The target is a flavin-nucleotide-binding protein from Hyphomicrobiales.

Target sequence: MFVREMSEHECLALVSSHRLGRLGCVKGDRPYVVPIYYAHAGQCLYSFSMPGQKIEWMRSNPHVCVQVDEFLDRHQWKSVVVHGQYQELPERGQWHQEHLHAWSALEAYPNWWEPGGLKPAPQEILATSPHLFYCLVIDEVTGRAAVAEG

Starting minibinder: QKKEEEKKKIRKEYDELIRLLKKYLPDFIKKNQPELDRMLEAILAGGEDSEEAFSEFSARVFDAMEKYEHQTSRKQLAELYLQLFAFLNAAAKQ

Backbone model:
Amino acid sequence: MFVREMSEHECLALVSSHRLGRLGCVKGDRPYVVPIYYAHAGQCLYSFSMPGQKIEWMRSNPHVCVQVDEFLDRHQWKSVVVHGQYQELPERGQWHQEHLHAWSALEAYPNWWEPGGLKPAPQEILATSPHLFYCLVIDEVTGRAAVAEG
Amino acid sequence: QKKEEEKKKIRKEYDELIRLLKKYLPDFIKKNQPELDRMLEAILAGGEDSEEAFSEFSARVFDAMEKYEHQTSRKQLAELYLQLFAFLNAAAKQ
């Protein structure tokens, strides 16, 4: 087994090929980690959430990270950490419609990782839903890959 | 009074966005600033053209960031995205 640093391109490619990450946010000196379902596009990881602790914490401190991995076995895996900043998306004009459209693309795997034990089955989000749509603006990515020898 | 304070906030965020666009995407802003200025005024006026101006402003700047990303670093793009969203969120309250 050989472990190496991943290039930025490799990191972003892995992030783009997945939809599940582990969001880390902070309030004061206390960390909080939860799974999130996201879509990578351009400079952003787009996602949504019900109001709750992670939203409160990210509003008070927008600096976050997201860990994404691809695990084959103990000798072949990749792990990427995305460093970014929380930003709520506008609820006006095309952004409202794009939220609903992007949300439909994400529905295949519902946010069962969120606090509160959400369902694993897809959920339809209505235009009147209380969900908050946000992005994590990427400012740095780093990653490591374990490669089998031979 | 509150309405005027909101318009001041929108102009502040716009000016900062333009500053960053001039710094990081000079080819785009040189060509497009007059149209962006026009869309800002339509947004601030709040009339029947305001929703179309908001949507077109957003689409045009996002397209530029994607089209011209080879002229910028990851960190520079992040600054642009954050400032664009700051502007759009301020304008969305209008």

Every structure and binding outcome here is computed rather than measured.

## Mutant 1: E51Q, F54E, A59E, A91G

With E51Q, F54E, A59E and A91G, the predicted interface is likely far worse than that of the parent, the best design so far. In the parent's helix 3, Glu51 forms a salt bridge with target Arg92, and Phe54 lies against target Pro90, Arg92 and Trp95. The mutant has no reliable pose, perhaps because it removes both that charge pair and the ring.

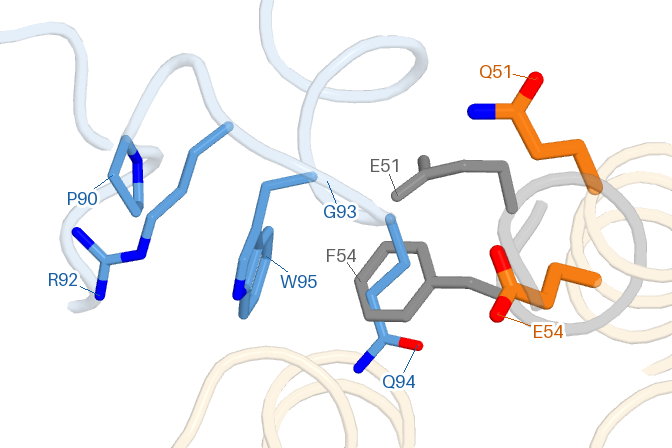
F54E and E51Q near target Pro90, Arg92 and Trp95, with old side chains gray, new ones orange and target residues blue. These views use one predicted model apiece and draw its polar contacts as dashes; some don't hold up in repeat predictions, and the text doesn't count them.

## Mutant 2: E51R, S55R, F85Y, Q94N

The way I see it, combining E51R, S55R, F85Y and Q94N is a loss for predicted binding. Binder Tyr85 gains a hydrogen bond to target Tyr46 but loses target Trp95 and Val137. Neither new arginine makes a lasting contact, and binder positions 50, 51 and 54 let go of target Arg92, possibly through charge repulsion.

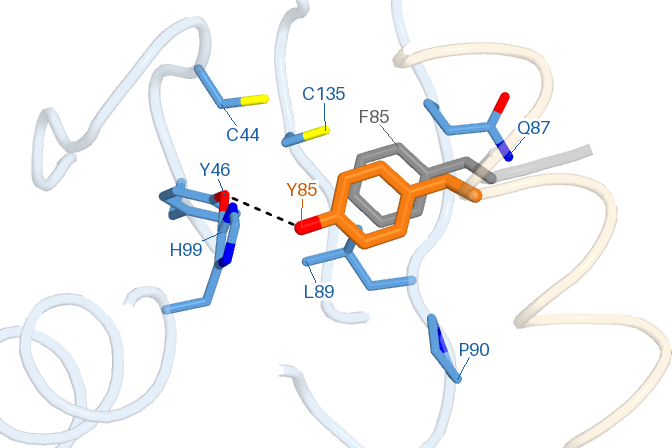
F85Y among target Tyr46, Gln87, Leu89 and Pro90.

## Mutant 3: R74Y, F85Y

Introduced into the parent, R74Y and F85Y produce a large loss in predicted binding. Both sit in helix 4, where Arg74 pairs with target Glu8 and Phe85 fills a mostly hydrophobic patch. The mutant cannot be placed confidently, and this result does not separate the two effects.

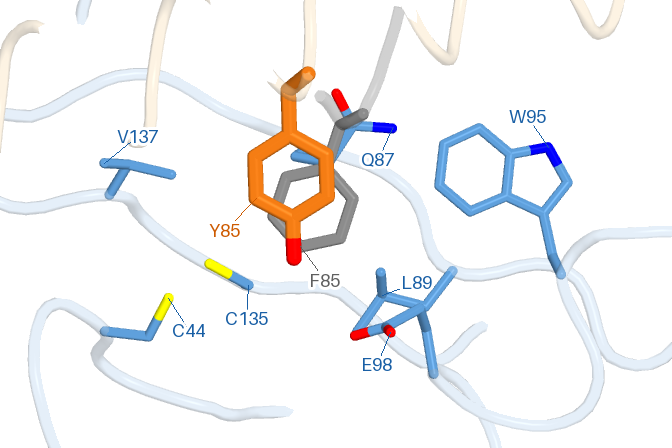
F85Y near target Leu89, Trp95, Cys135 and Val137.

## Mutant 4: L82Y

The modelled interface for L82Y is likely much worse than the parent's. Binder Leu82 rests on the target's strand residues Gln85 and Val137. Tyrosine yields no convincing pose, suggesting too little room for its ring.

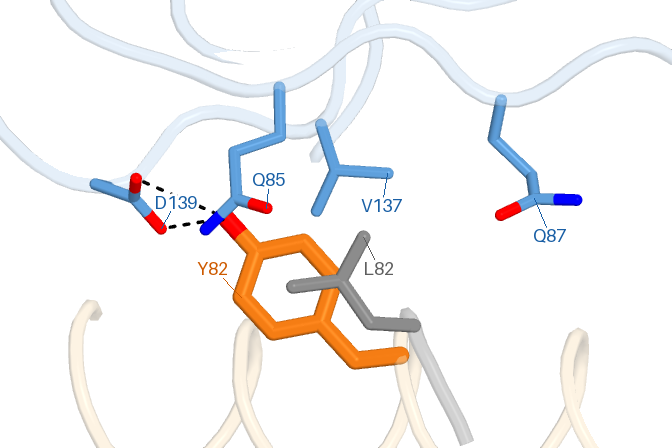
L82Y beside target Gln85 and Val137.

## Mutant 5: E51N, F62Y, A78Q, L82Q

As I read it, the set E51N, F62Y, A78Q and L82Q is a major loss for predicted binding. The parent's Phe62, Ala78 and Leu82 touch target Trp95, Asp139 and Val137, respectively. Making all three more polar while removing the binder's charge at 51 may explain why no clear pose emerges.

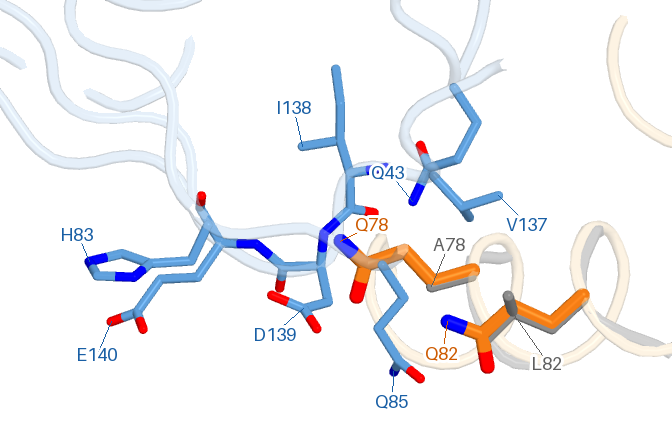
A78Q and L82Q laid onto the parent's pose, near target Gln85, Val137 and Asp139.

## Mutant 6: R74E

Placed in the parent, R74E produces a steep drop in computed binding. Binder Arg74 makes a salt bridge to target Glu8, hydrogen bonds to target Gln43 and touches target Asp139. Glutamate gives no dependable pose, plausibly because those two acids repel it.

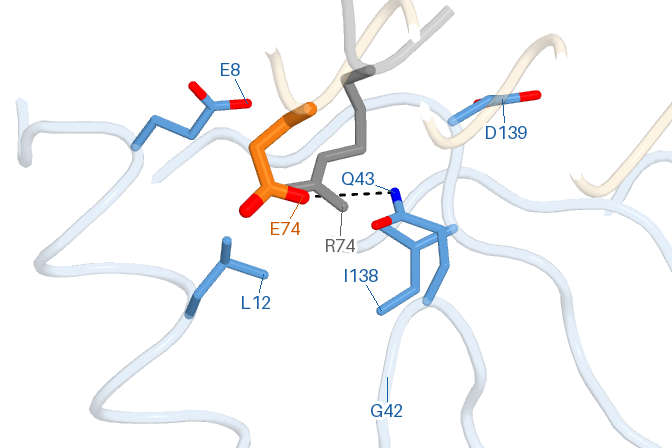
R74E near target Glu8, Gln43 and Asp139.

## Mutant 7: L88N

The predicted interface for L88N is likely far poorer than the parent's. Binder Leu88 leans on the rings of target Pro90 and Trp95. Polar asparagine probably covers them badly, and the binder's placement becomes uncertain.

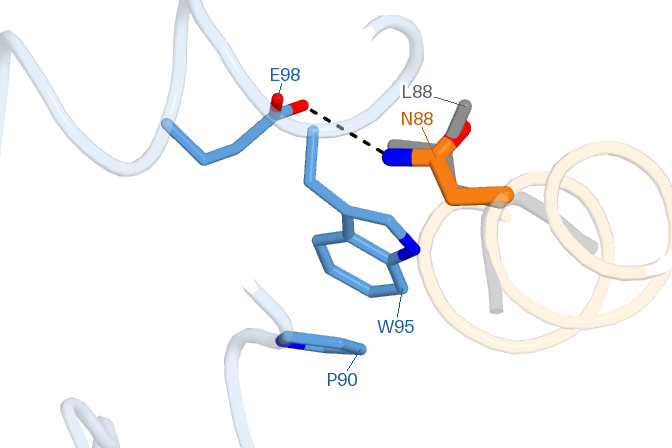
L88N beside target Pro90 and Trp95.

## Mutant 8: S58A, L82V, F85L, L88I

To my eye, S58A, L82V, F85L and L88I add up to a large loss for predicted binding. Alanine cannot make binder Ser58's hydrogen bond to target Trp95, and leucine offers less surface than binder Phe85. These look like mild swaps, yet together they leave no trustworthy pose.

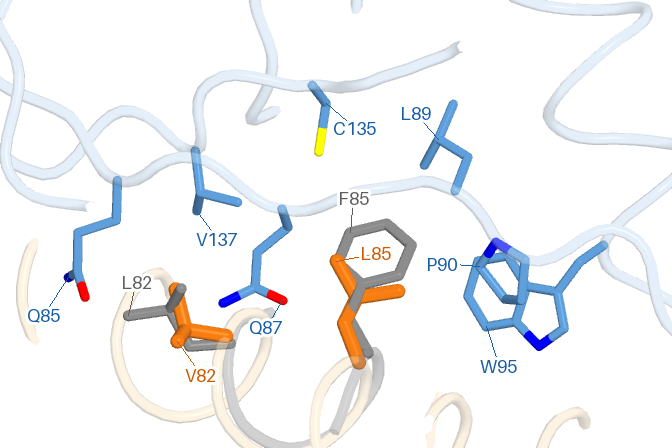
F85L and L82V near target Gln85, Leu89, Trp95 and Val137.

## Mutant 9: A59H, R74T, L82W, A92Y

Added to the parent, A59H, R74T, L82W and A92Y sharply reduce predicted binding. The binder gives up its arginine facing target Glu8 and puts large rings at 82 and 92. Crowding is plausible, but there is no firm pose to check.

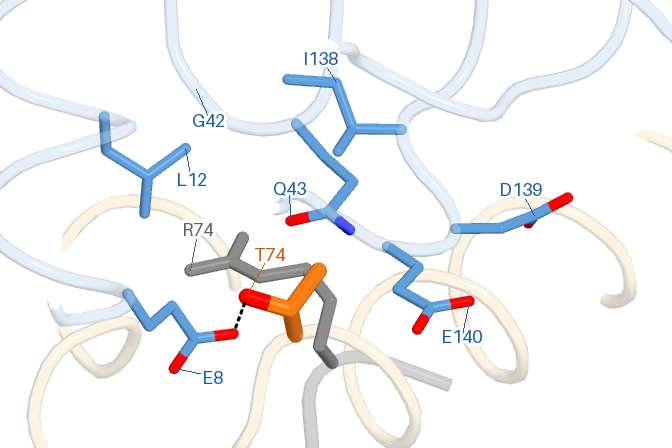
R74T near target Glu8, Gln43 and Asp139.

## Mutant 10: L82V

The predicted interface for L82V is likely better than the parent's. Valine touches target Gln85 and Val137 just as leucine does, so the contacts don't explain the gain, though a shorter side chain may fit more comfortably. Mutant 8's loss therefore probably involves its other mutations. L82V is carried forward.

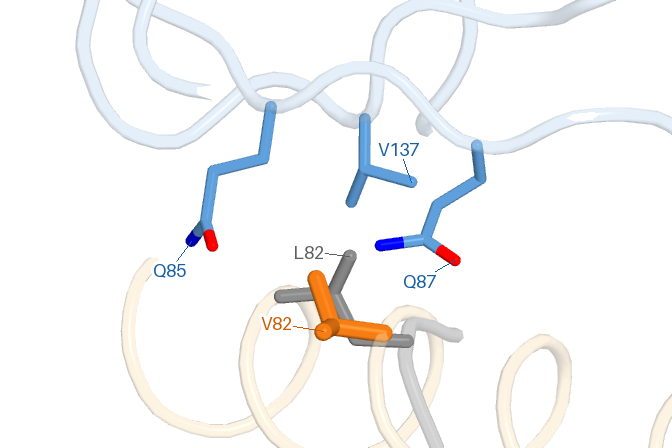
L82V beside target Gln85, Gln87 and Val137.

## Mutant 11: F62L, R74S, F85D, A92F

In my view, combining F62L, R74S, F85D and A92F is a heavy loss for modelled binding. No reliable pose remains. One suspect is F85D, which aims a charge at target Leu89, Pro90 and Val137, where the parent has a nonpolar ring.

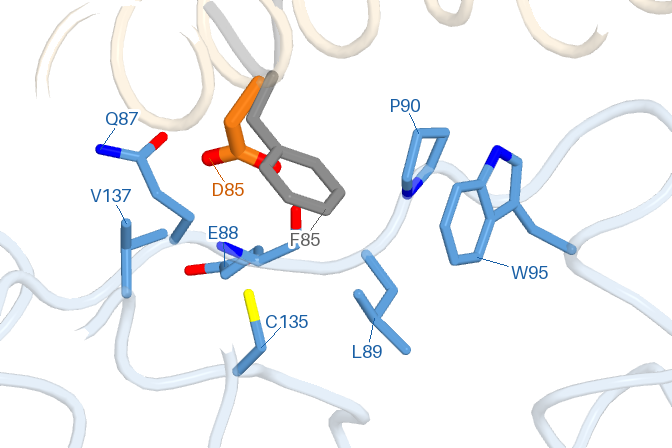
F85D laid onto the parent's pose, among target Leu89, Pro90, Trp95 and Val137.

## Mutant 12: F54D, S58N, R74I, Y81N

Introduced together, F54D, S58N, R74I and Y81N produce a large loss in expected binding. The parent's Phe54 covers target Arg92, and its Tyr81 covers target Gln43, Cys44 and Val137. Small polar replacements may forfeit that packing, though the pose is too uncertain to tell.

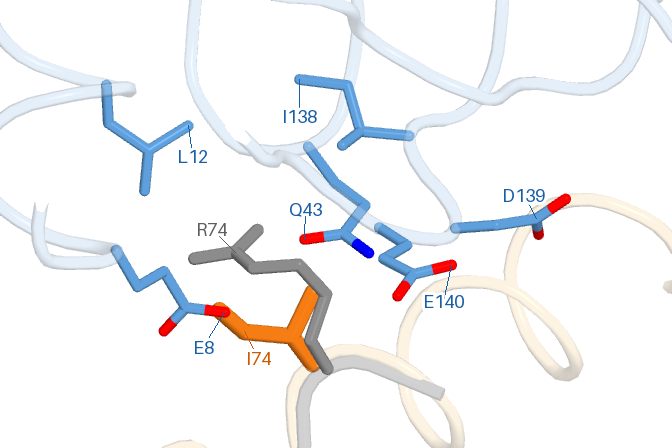
R74I laid onto the parent's pose, near target Glu8, Gln43 and Ile138.

## Mutant 13: R74N, L77V

With R74N and L77V, the computed interface is likely far worse than the parent's. Both original residues touch target Gln43, and Arg74 also reaches target Glu8. The mutant finds no settled pose, perhaps because the shorter side chains lack that reach.

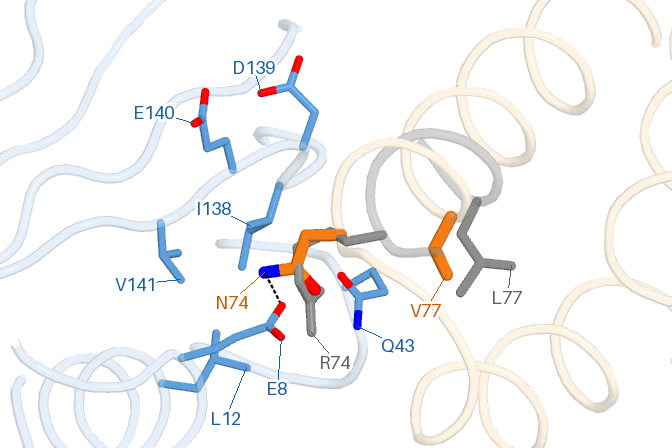
R74N and L77V near target Glu8 and Gln43.

## Mutant 14: F28A, Q33R, S55N, R74L

The way I see it, combining F28A, Q33R, S55N and R74L is a gain for predicted binding. Binder Leu74 trades the salt bridge for packing against target Glu8, Ile138, Asp139 and Glu140, with a backbone hydrogen bond to target Gln43. Binder Asn55 hydrogen bonds to the backbone of target Gln94, a residue that serine only grazes.

Ala28 and Arg33, in the binder's helix 2, make no regular target contact. No mutation can claim the credit alone, and all four are carried forward.

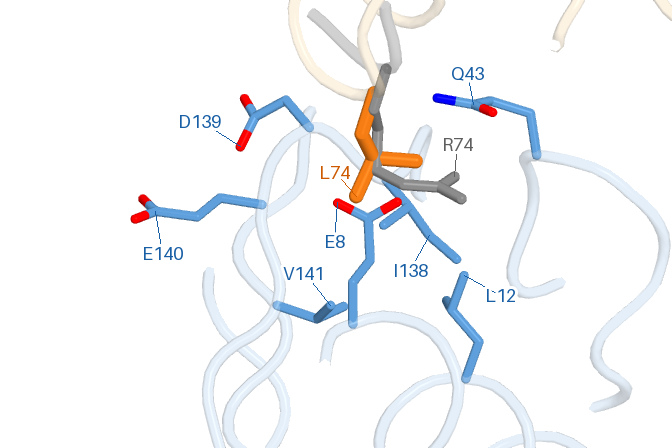
R74L among target Glu8, Gln43, Ile138, Asp139 and Glu140.

## Mutant 15: Y81W, A92P

Introduced into the new parent, Y81W and A92P produce a large loss in predicted binding. Binder Trp81 keeps tyrosine's partners, target Gln43 and Val137. Binder Pro92 gains a backbone hydrogen bond to target Arg92, but binder Ser50 and Ala91 lose theirs. Proline may distort the end of helix 4, though tryptophan's bulk could also matter.

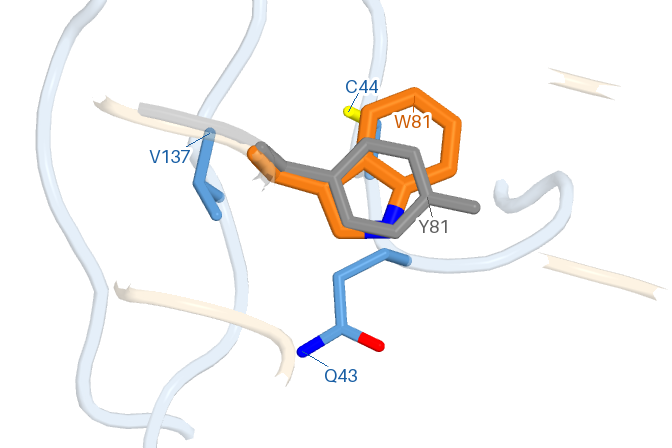
Y81W beside target Gln43, Cys44 and Val137.

## Mutant 16: L74Y

The modelled interface for L74Y is likely much worse than the parent's. Leucine nestles against target Glu8 and Ile138 through Glu140, whereas tyrosine gives no credible pose. Its rigid ring may not fit where leucine or flexible arginine can.

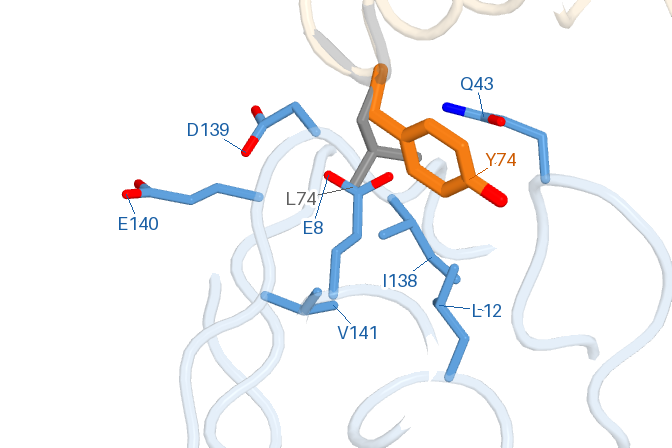
L74Y laid onto the parent's pose, near target Glu8, Ile138 and Glu140.

## Mutant 17: N55S, L74R

As I read it, N55S with L74R is a non-event for predicted binding. Binder Arg74 regains its salt bridge to target Glu8, while binder Ser55 lacks asparagine's hydrogen bond. Since undoing these two mutations changes little, mutant 14's gain may owe something to F28A and Q33R, for reasons the contacts don't show. The parent keeps Asn55 and Leu74.

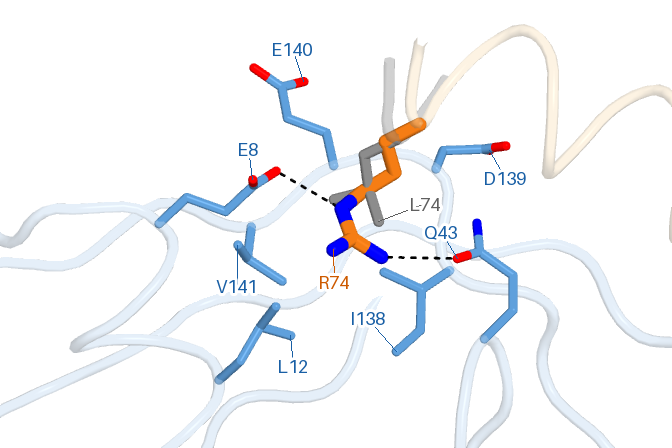
L74R near target Glu8, Gln43 and Asp139.

## Mutant 18: D49G, E51D

Introduced into the parent, D49G and E51D produce a gain in predicted binding. The shorter Asp51 keeps the salt bridge to target Arg92, while Gly49, in a binder loop, has no consistent target contact. A backbone hydrogen bond to target Arg92 shifts from binder Ser50 to Ile43, and binder Asn55 releases target Gln94. Glycine may let the loop settle differently, but neither mutation is tested alone. Both are kept.

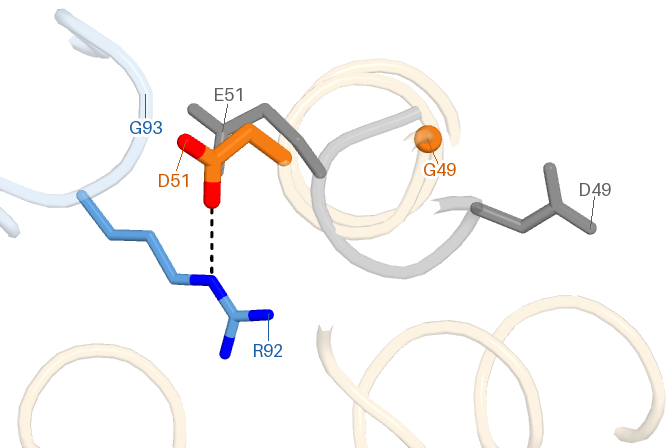
E51D and D49G near target Arg92 and Gly93.

## What this target wants

The best design carries F28A, Q33R, D49G, E51D, S55N, R74L and L82V, and is predicted to bind far better than the starting minibinder.

Final sequence: QKKEEEKKKIRKEYDELIRLLKKYLPDAIKKNRPELDRMLEAILAGGEGSDEAFNEFSARVFDAMEKYEHQTSLKQLAELYVQLFAFLNAAAKQ

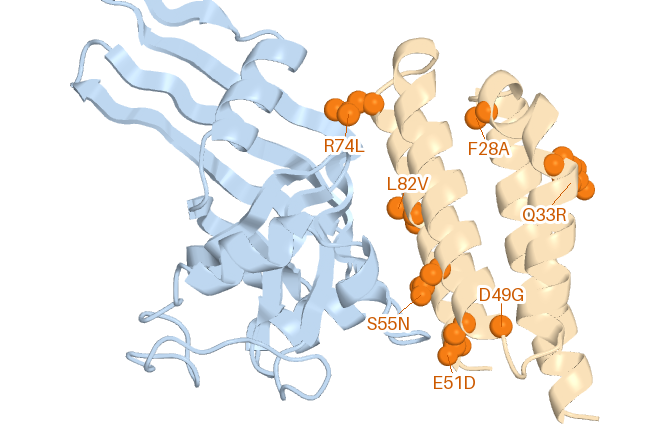
The final complex, with the target pale blue, the binder pale orange and side chains that differ from the start as orange spheres.

The predictions favor a hydrophobic center. Binder Phe85 sits among target Leu89, Pro90, Trp95, Cys135 and Val137, while binder Phe54, Phe62 and Leu88 also gather around Trp95, and binder Ser58 hydrogen bonds to it. Nearby, they favor meeting target Arg92 with an acid at binder position 51 and hydrogen bonds from binder Ser50 and the backbone.

Along the target's strands, the favored binder has a compact valine at 82 and retains Leu77, Ala78 and Tyr81. Position 74 appears to accept either leucine's packing or arginine's salt bridge.

The clearest things to avoid, each predicted to be harmful alone, are tyrosine at 74 or 82, glutamate at 74 and asparagine at 88. Replacing binder Phe54, Phe85 or Ala92 is also disfavored, though that evidence comes only from combined mutations.